# Mutating a minibinder against a globin

The target was the globin of Isoparorchis hypselobagri.

Target sequence: VLTKDEFDSLLHELDPKIDTEEHRMELGLGAYTELFAAHPEYIKKFSRLQEATPANVMAQDGAKYYAKTLINDLVELLKASTDEATLNTAIARTATKDHKPRNVSGAEFQTGEPIFIKYFSHVLTTPANQAFMEKLLTKIFTGVAGQL

Starting binder sequence: SSSSAAIRAILPILRRRFARGKITLEDLERIAPLFQRRFGGDEDTPIYRIAAFVLRSMREELEERQRRRQ

Modelled complex:
């Protein structure tokens, strides 16, 4: 978990990237861009992206849905990040939501985690905040993987 | 900022022209350096990452189509 001061520092830098639905969508599309650049075969594992191609995926309504959902979930997890019990409850809720990719194996999930952790950490430029984000996301993704 | 706004404005136009078959490999070779010159160095901005991925993906798809004709 993060201390209150760590959370405040992290959120202060992150807030301009999550302060509107449009900013959240762009941030989330950036994350999926990194994932699909490394693993274009993952596109069709998402039920809303069955007809998508790498050239058109980022314009699809399905990709926008997944991008907004990813960031909305991340923000709720960040808000829970200063209390262990609250965070563990939020992780369990996120792991069971229907918006998860359906055909992702445990091994495939593990290949995507470092991509997302690297992306979200480097959205921040302050080295301390990068470390706070990496620590928090590692705990979140470990917890989600434990629920699969 | 003004660079992010320009990318947001151009991407839908580029995507529409690509879908209509109006974009060639030569066009992408011409466009990509302009993006780098105008918008490069801002890789940490999500919209720039999205734009770069779109251009790369379009190039790869056109190259694949060309290979299938051979």

Every structure and binding effect described here was computed, not measured.

1. With P46I, the binder was predicted to bind far less avidly than its parent, the starting design. Pro46, in the binder's third helix, had rested against the target's Glu26 and Leu27, whereas the variant could not be placed reliably on the globin. Proline's compact ring and restricted backbone may have mattered in this parent.

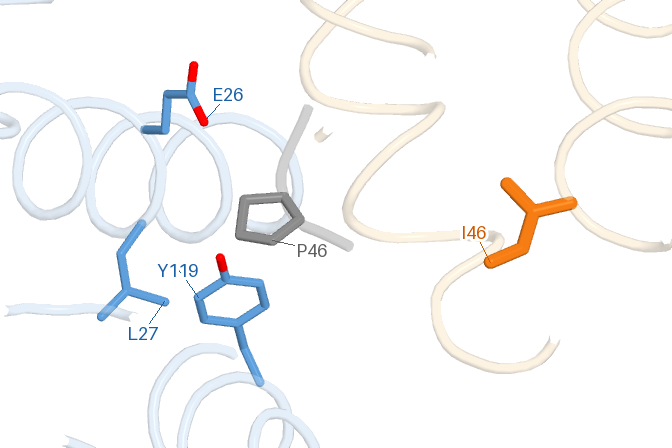
P46I overlaid on the parent's pose, with the old side chain gray, the new one orange, and target residues Glu26, Leu27 and Tyr119 blue. Throughout, dashed lines are the polar contacts of just the one model drawn; the discussion ignores those that don't recur across predictions.

2. F35V with M58Q was computed to be highly unfavorable for binding. The binder's Phe35, in helix 2, had made no lasting target contact, and its Met58, in helix 3, had only grazed the target's Ala55. No dependable binding mode emerged. Shrinking one hydrophobic side chain and making another polar may have disturbed the binder's own packing.

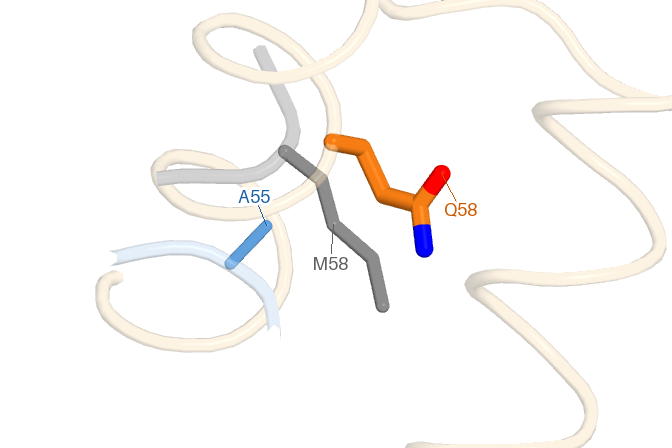
M58Q overlaid on the parent's pose, beside the target's Ala55.

3. The I7V and S57A variant engaged the target much less strongly than the parent in the prediction. The binder's Ile7, in helix 1, had no regular target partner, while its Ser57, in helix 3, had sat against the target's Pro54 and Ala55. The variant's placement was uncertain, and this round could not separate the two mutations.

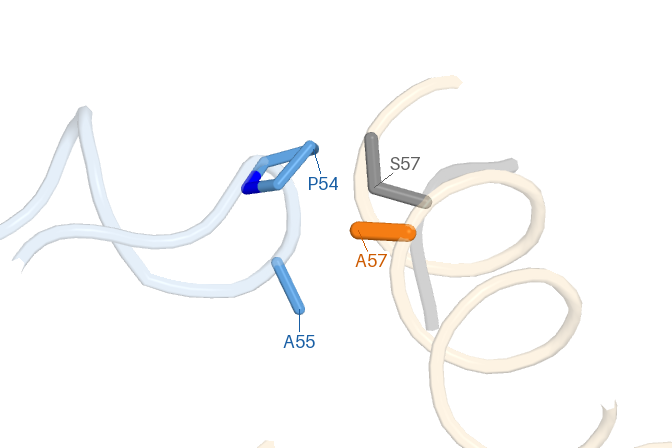
S57A superimposed on the parent's pose, with the target's Pro54 and Ala55.

4. P46I with Q66N was expected to render the binder far less potent at binding. Gln66, late in binder helix 3, had not consistently touched the target. As with P46I alone, no trustworthy complex formed, so shortening the glutamine offered no rescue.

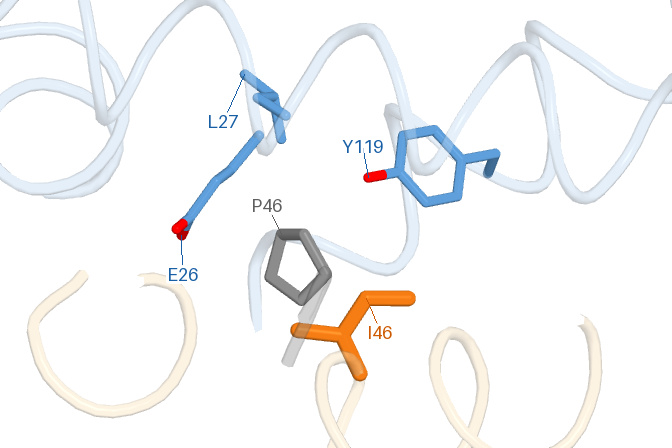
P46I on the parent's pose, near the target's Glu26, Leu27 and Tyr119.

5. With R8N and R49D, modelled binding became much weaker. The binder's Arg8, in helix 1, had formed a salt bridge with the target's Glu26. Its Arg49, in helix 3, had formed another with the target's Glu34 and leaned on Tyr119. The variant found no convincing position, plausibly because both positive charges were gone and aspartate would repel Glu34.

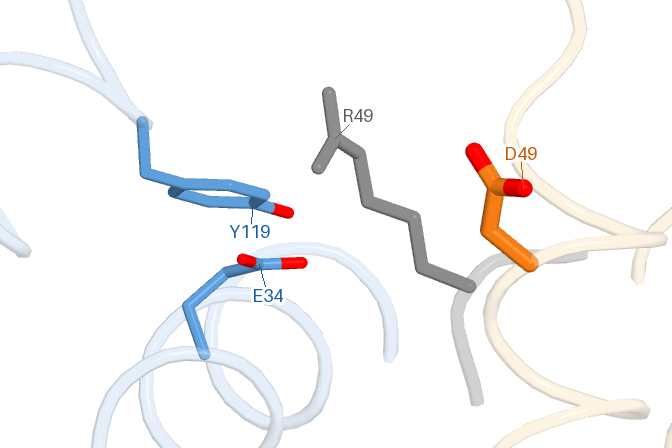
R49D overlaid on the parent's pose, with the target's Glu34 and Tyr119.

6. S57A alone was predicted to be strongly unfavorable for binding. The serine's fit against the target's Pro54 and Ala55 gave way to an unresolved interface, so this mutation was enough to account for round 3. Alanine lacks only serine's hydroxyl, which suggested that this group mattered, although the contacts did not show how.

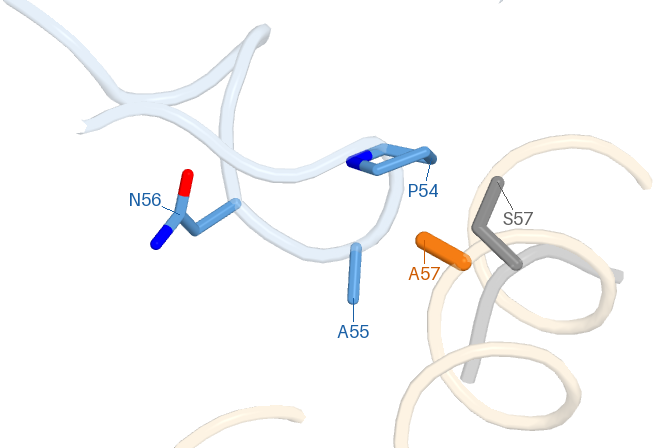
S57A on the parent's pose, beside the target's Pro54, Ala55 and Asn56.

7. The L14V variant, as modelled, engaged the target far less strongly than the parent. Leu14, in binder helix 1, had no persistent target contact, yet the variant could not be positioned with confidence. The contacts left this unexplained, though valine is smaller and less suited to a helix.

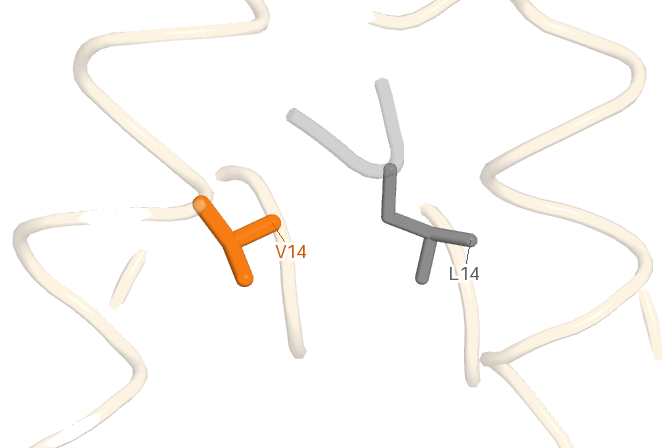
L14V overlaid on the parent's pose, with no target residue close enough to draw.

8. R49H with E61D rendered the binder much less potent at binding in the calculation. The binder's Glu61, in helix 3, had merely brushed the target's Thr53 and Ala55. No reliable complex emerged. Histidine, shorter than arginine and mostly uncharged, probably could not maintain the bridge to the target's Glu34, but E61D may also have contributed.

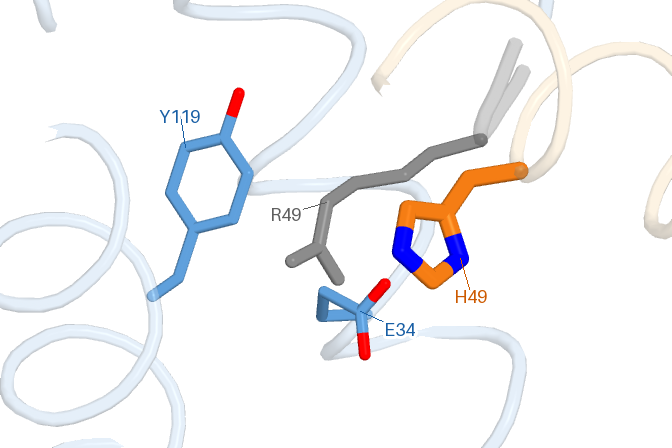
R49H superimposed on the parent's pose, near the target's Glu34 and Tyr119.

9. With E63K, the binder was predicted to bind more avidly, and this variant became the parent. Neither glutamate nor lysine at this helix 3 position held a contact with the target. The charge reversal may have suited the globin's acidic residues at a distance, or altered interactions within the binder.

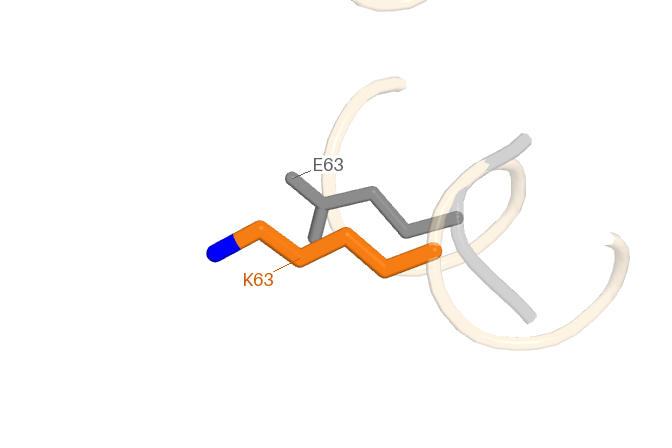
E63K, with no target residue near enough to show.

10. M58Q was computed to be very unfavorable for binding. The binder's methionine had only skimmed the target's Ala55, but with glutamine there was no settled arrangement on the globin. The mutation thus did harm without F35V, perhaps because Met58 supported the binder's fold.

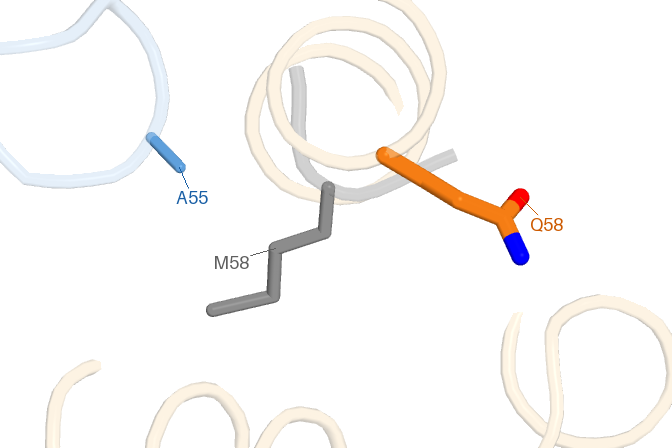
M58Q on the parent's pose, next to the target's Ala55.

11. The I47K variant was predicted to engage the target far less strongly than the parent. Ile47, in binder helix 3, had lightly touched the target's Glu26, and lysine formed a salt bridge with it. However, the binder's Pro46 lost its packing against Glu26 and Leu27, and its Arg49 came away from the target's Tyr119. The new bridge apparently did not repay those losses.

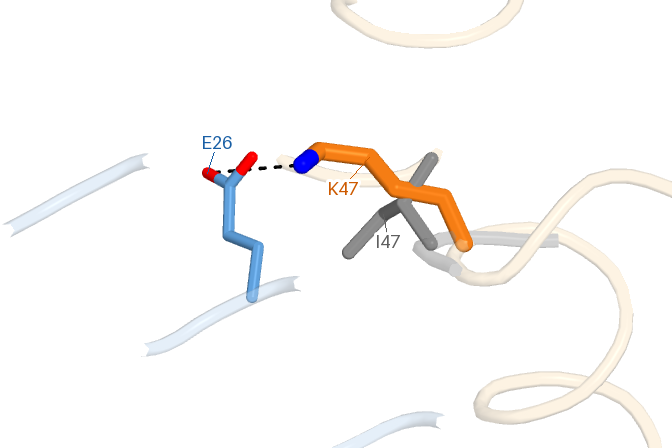
I47K beside the target's Glu26.

12. R15P with R49L was expected to leave the binder far less potent at binding. The binder's Arg15, in helix 1, had lain against the target's Ala59, and the variant had no clear binding mode. Proline could have disrupted that helix, while leucine could not replace Arg49's charge pairing with the target's Glu34.

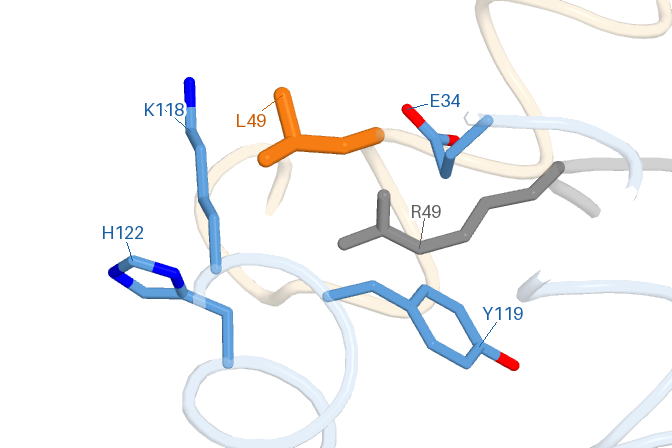
R49L overlaid on the parent's pose, among the target's Glu34, Lys118, Tyr119 and His122.

13. With R49W and F53V, predicted binding fell sharply. Phe53, in binder helix 3, had covered the target's Thr33, Phe36, Ala37, Pro54 and Met58. The variant could not be placed dependably. Valine was probably too small for this largely nonpolar patch, and tryptophan could not form Arg49's salt bridge, so either mutation might have been responsible.

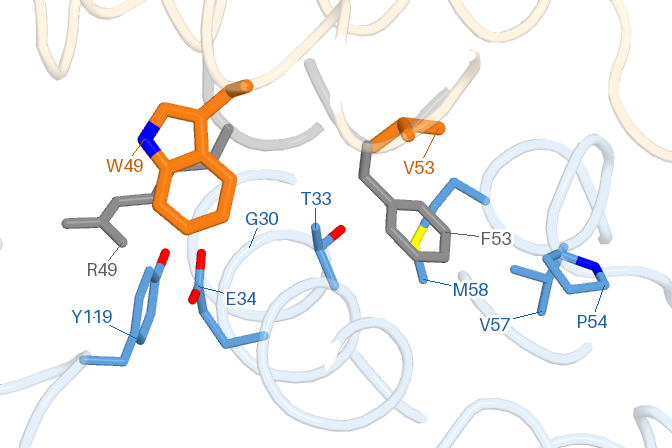
F53V and R49W on the parent's pose, with target residues including Thr33, Glu34, Pro54, Met58 and Tyr119.

14. K22T with L25V was favorable for modelled binding, and both mutations joined E63K in the parent. Binder position 22 lay in a loop and position 25 in helix 2. Neither had a stable target contact before or after, so the benefit was presumably indirect and could not be assigned to either one.

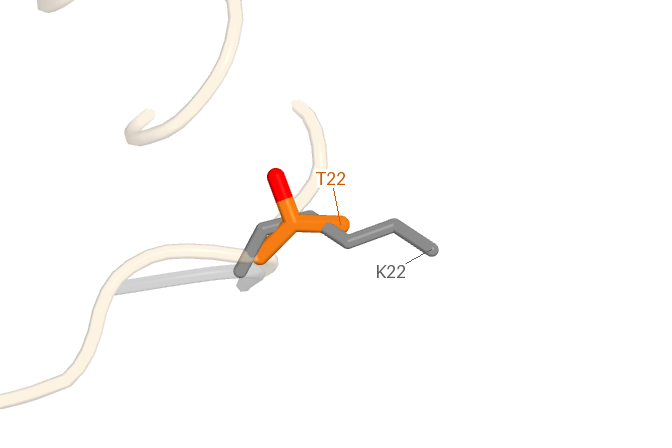
K22T, with no target residue within drawing range.

15. The P46I and I47P variant engaged the target about as strongly as the parent in the prediction, and was not kept. The binder's Ile46 retained the contacts with the target's Glu26 and Leu27 and added Tyr119, while its Pro47 settled against Glu26. In exchange, the binder's Arg8 and Arg49 lost their packing against Glu26 and Tyr119, respectively. A neighboring proline may have made P46I tolerable, though the parent had also changed since rounds 1 and 4.

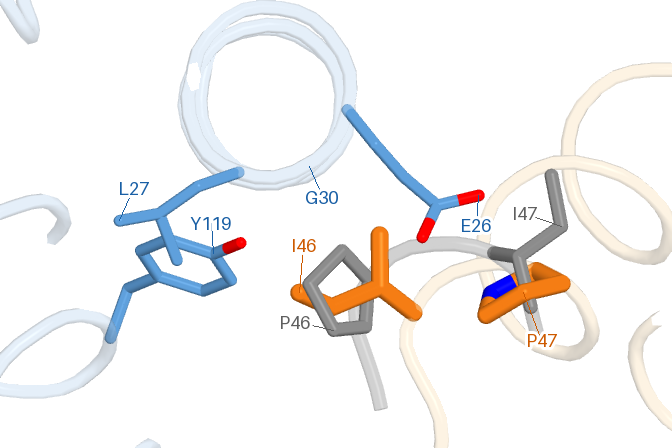
P46I and I47P with the target's Glu26, Leu27, Gly30 and Tyr119.

16. E26P with M58Q was predicted to make the binder much less potent at binding. The binder's own Glu26, in helix 2, had no sustained target contact, and its Met58 had just reached the target's Ala55. The variant's position was uncertain. M58Q had already been damaging alone, so any added cost of a helical proline was unclear.

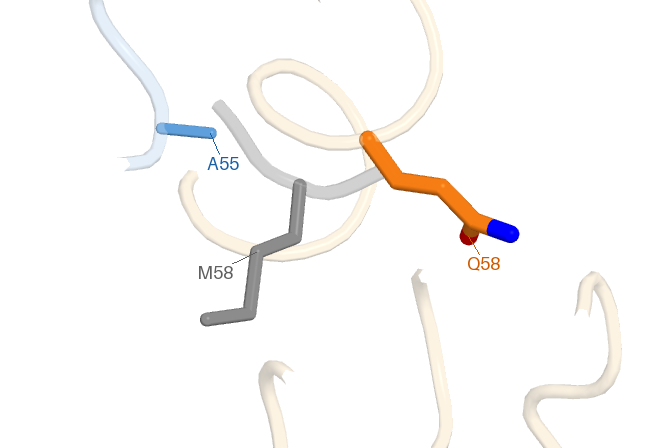
M58Q superimposed on the parent's pose, with the target's Ala55.

17. With I47P and V54T, the binder was expected to bind more avidly, and both helix 3 mutations were kept. Pro47 nestled against the target's Glu26, which isoleucine had only grazed, and this time the binder's Pro46 remained. Thr54 kept valine's faint contact with the target's Ala55 and also brushed the target's Met58. A closer fit may have helped, but neither mutation was tested alone.

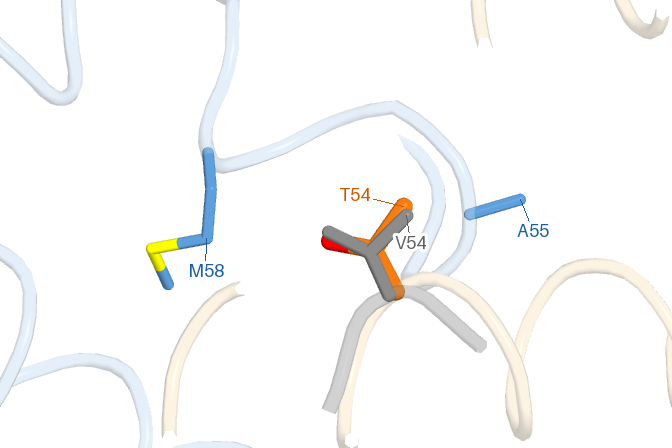
V54T near the target's Ala55 and Met58.

The best design carried K22T, L25V, I47P, V54T and E63K. It was predicted to bind far better than the starting design, with a confidently modelled interface.

Final binder sequence: SSSSAAIRAILPILRRRFARGTITVEDLERIAPLFQRRFGGDEDTPPYRIAAFTLRSMREELKERQRRRQ

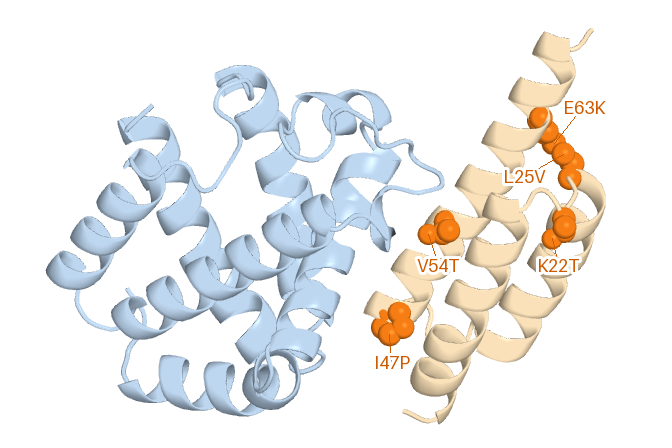
The whole final complex, with the target pale blue, the binder pale orange and the side chains that differ from the start as orange spheres.

Against this globin, the predictions favored long, positive side chains at binder positions 8 and 49, where arginines paired with the target's Glu26 and Glu34. The nonpolar center rested on the binder's Ile50, against the target's Leu29 and Met58, and on its aromatic Phe53, across the patch around the target's Phe36. Prolines at binder positions 46 and 47 suited the edge by the target's Glu26, and a small, hydroxyl-bearing serine at 57 suited the target's Pro54 and Ala55. The binder's Arg15 and Phe18 added packing against the target's Ala59 and Ala55, respectively.

The predictions disfavored S57A, I47K, P46I without a neighboring proline, and every variant that replaced Arg49, although that residue was never changed alone. They also favored keeping the binder's hydrophobic Leu14 and Met58, even though these made little or no contact with the target.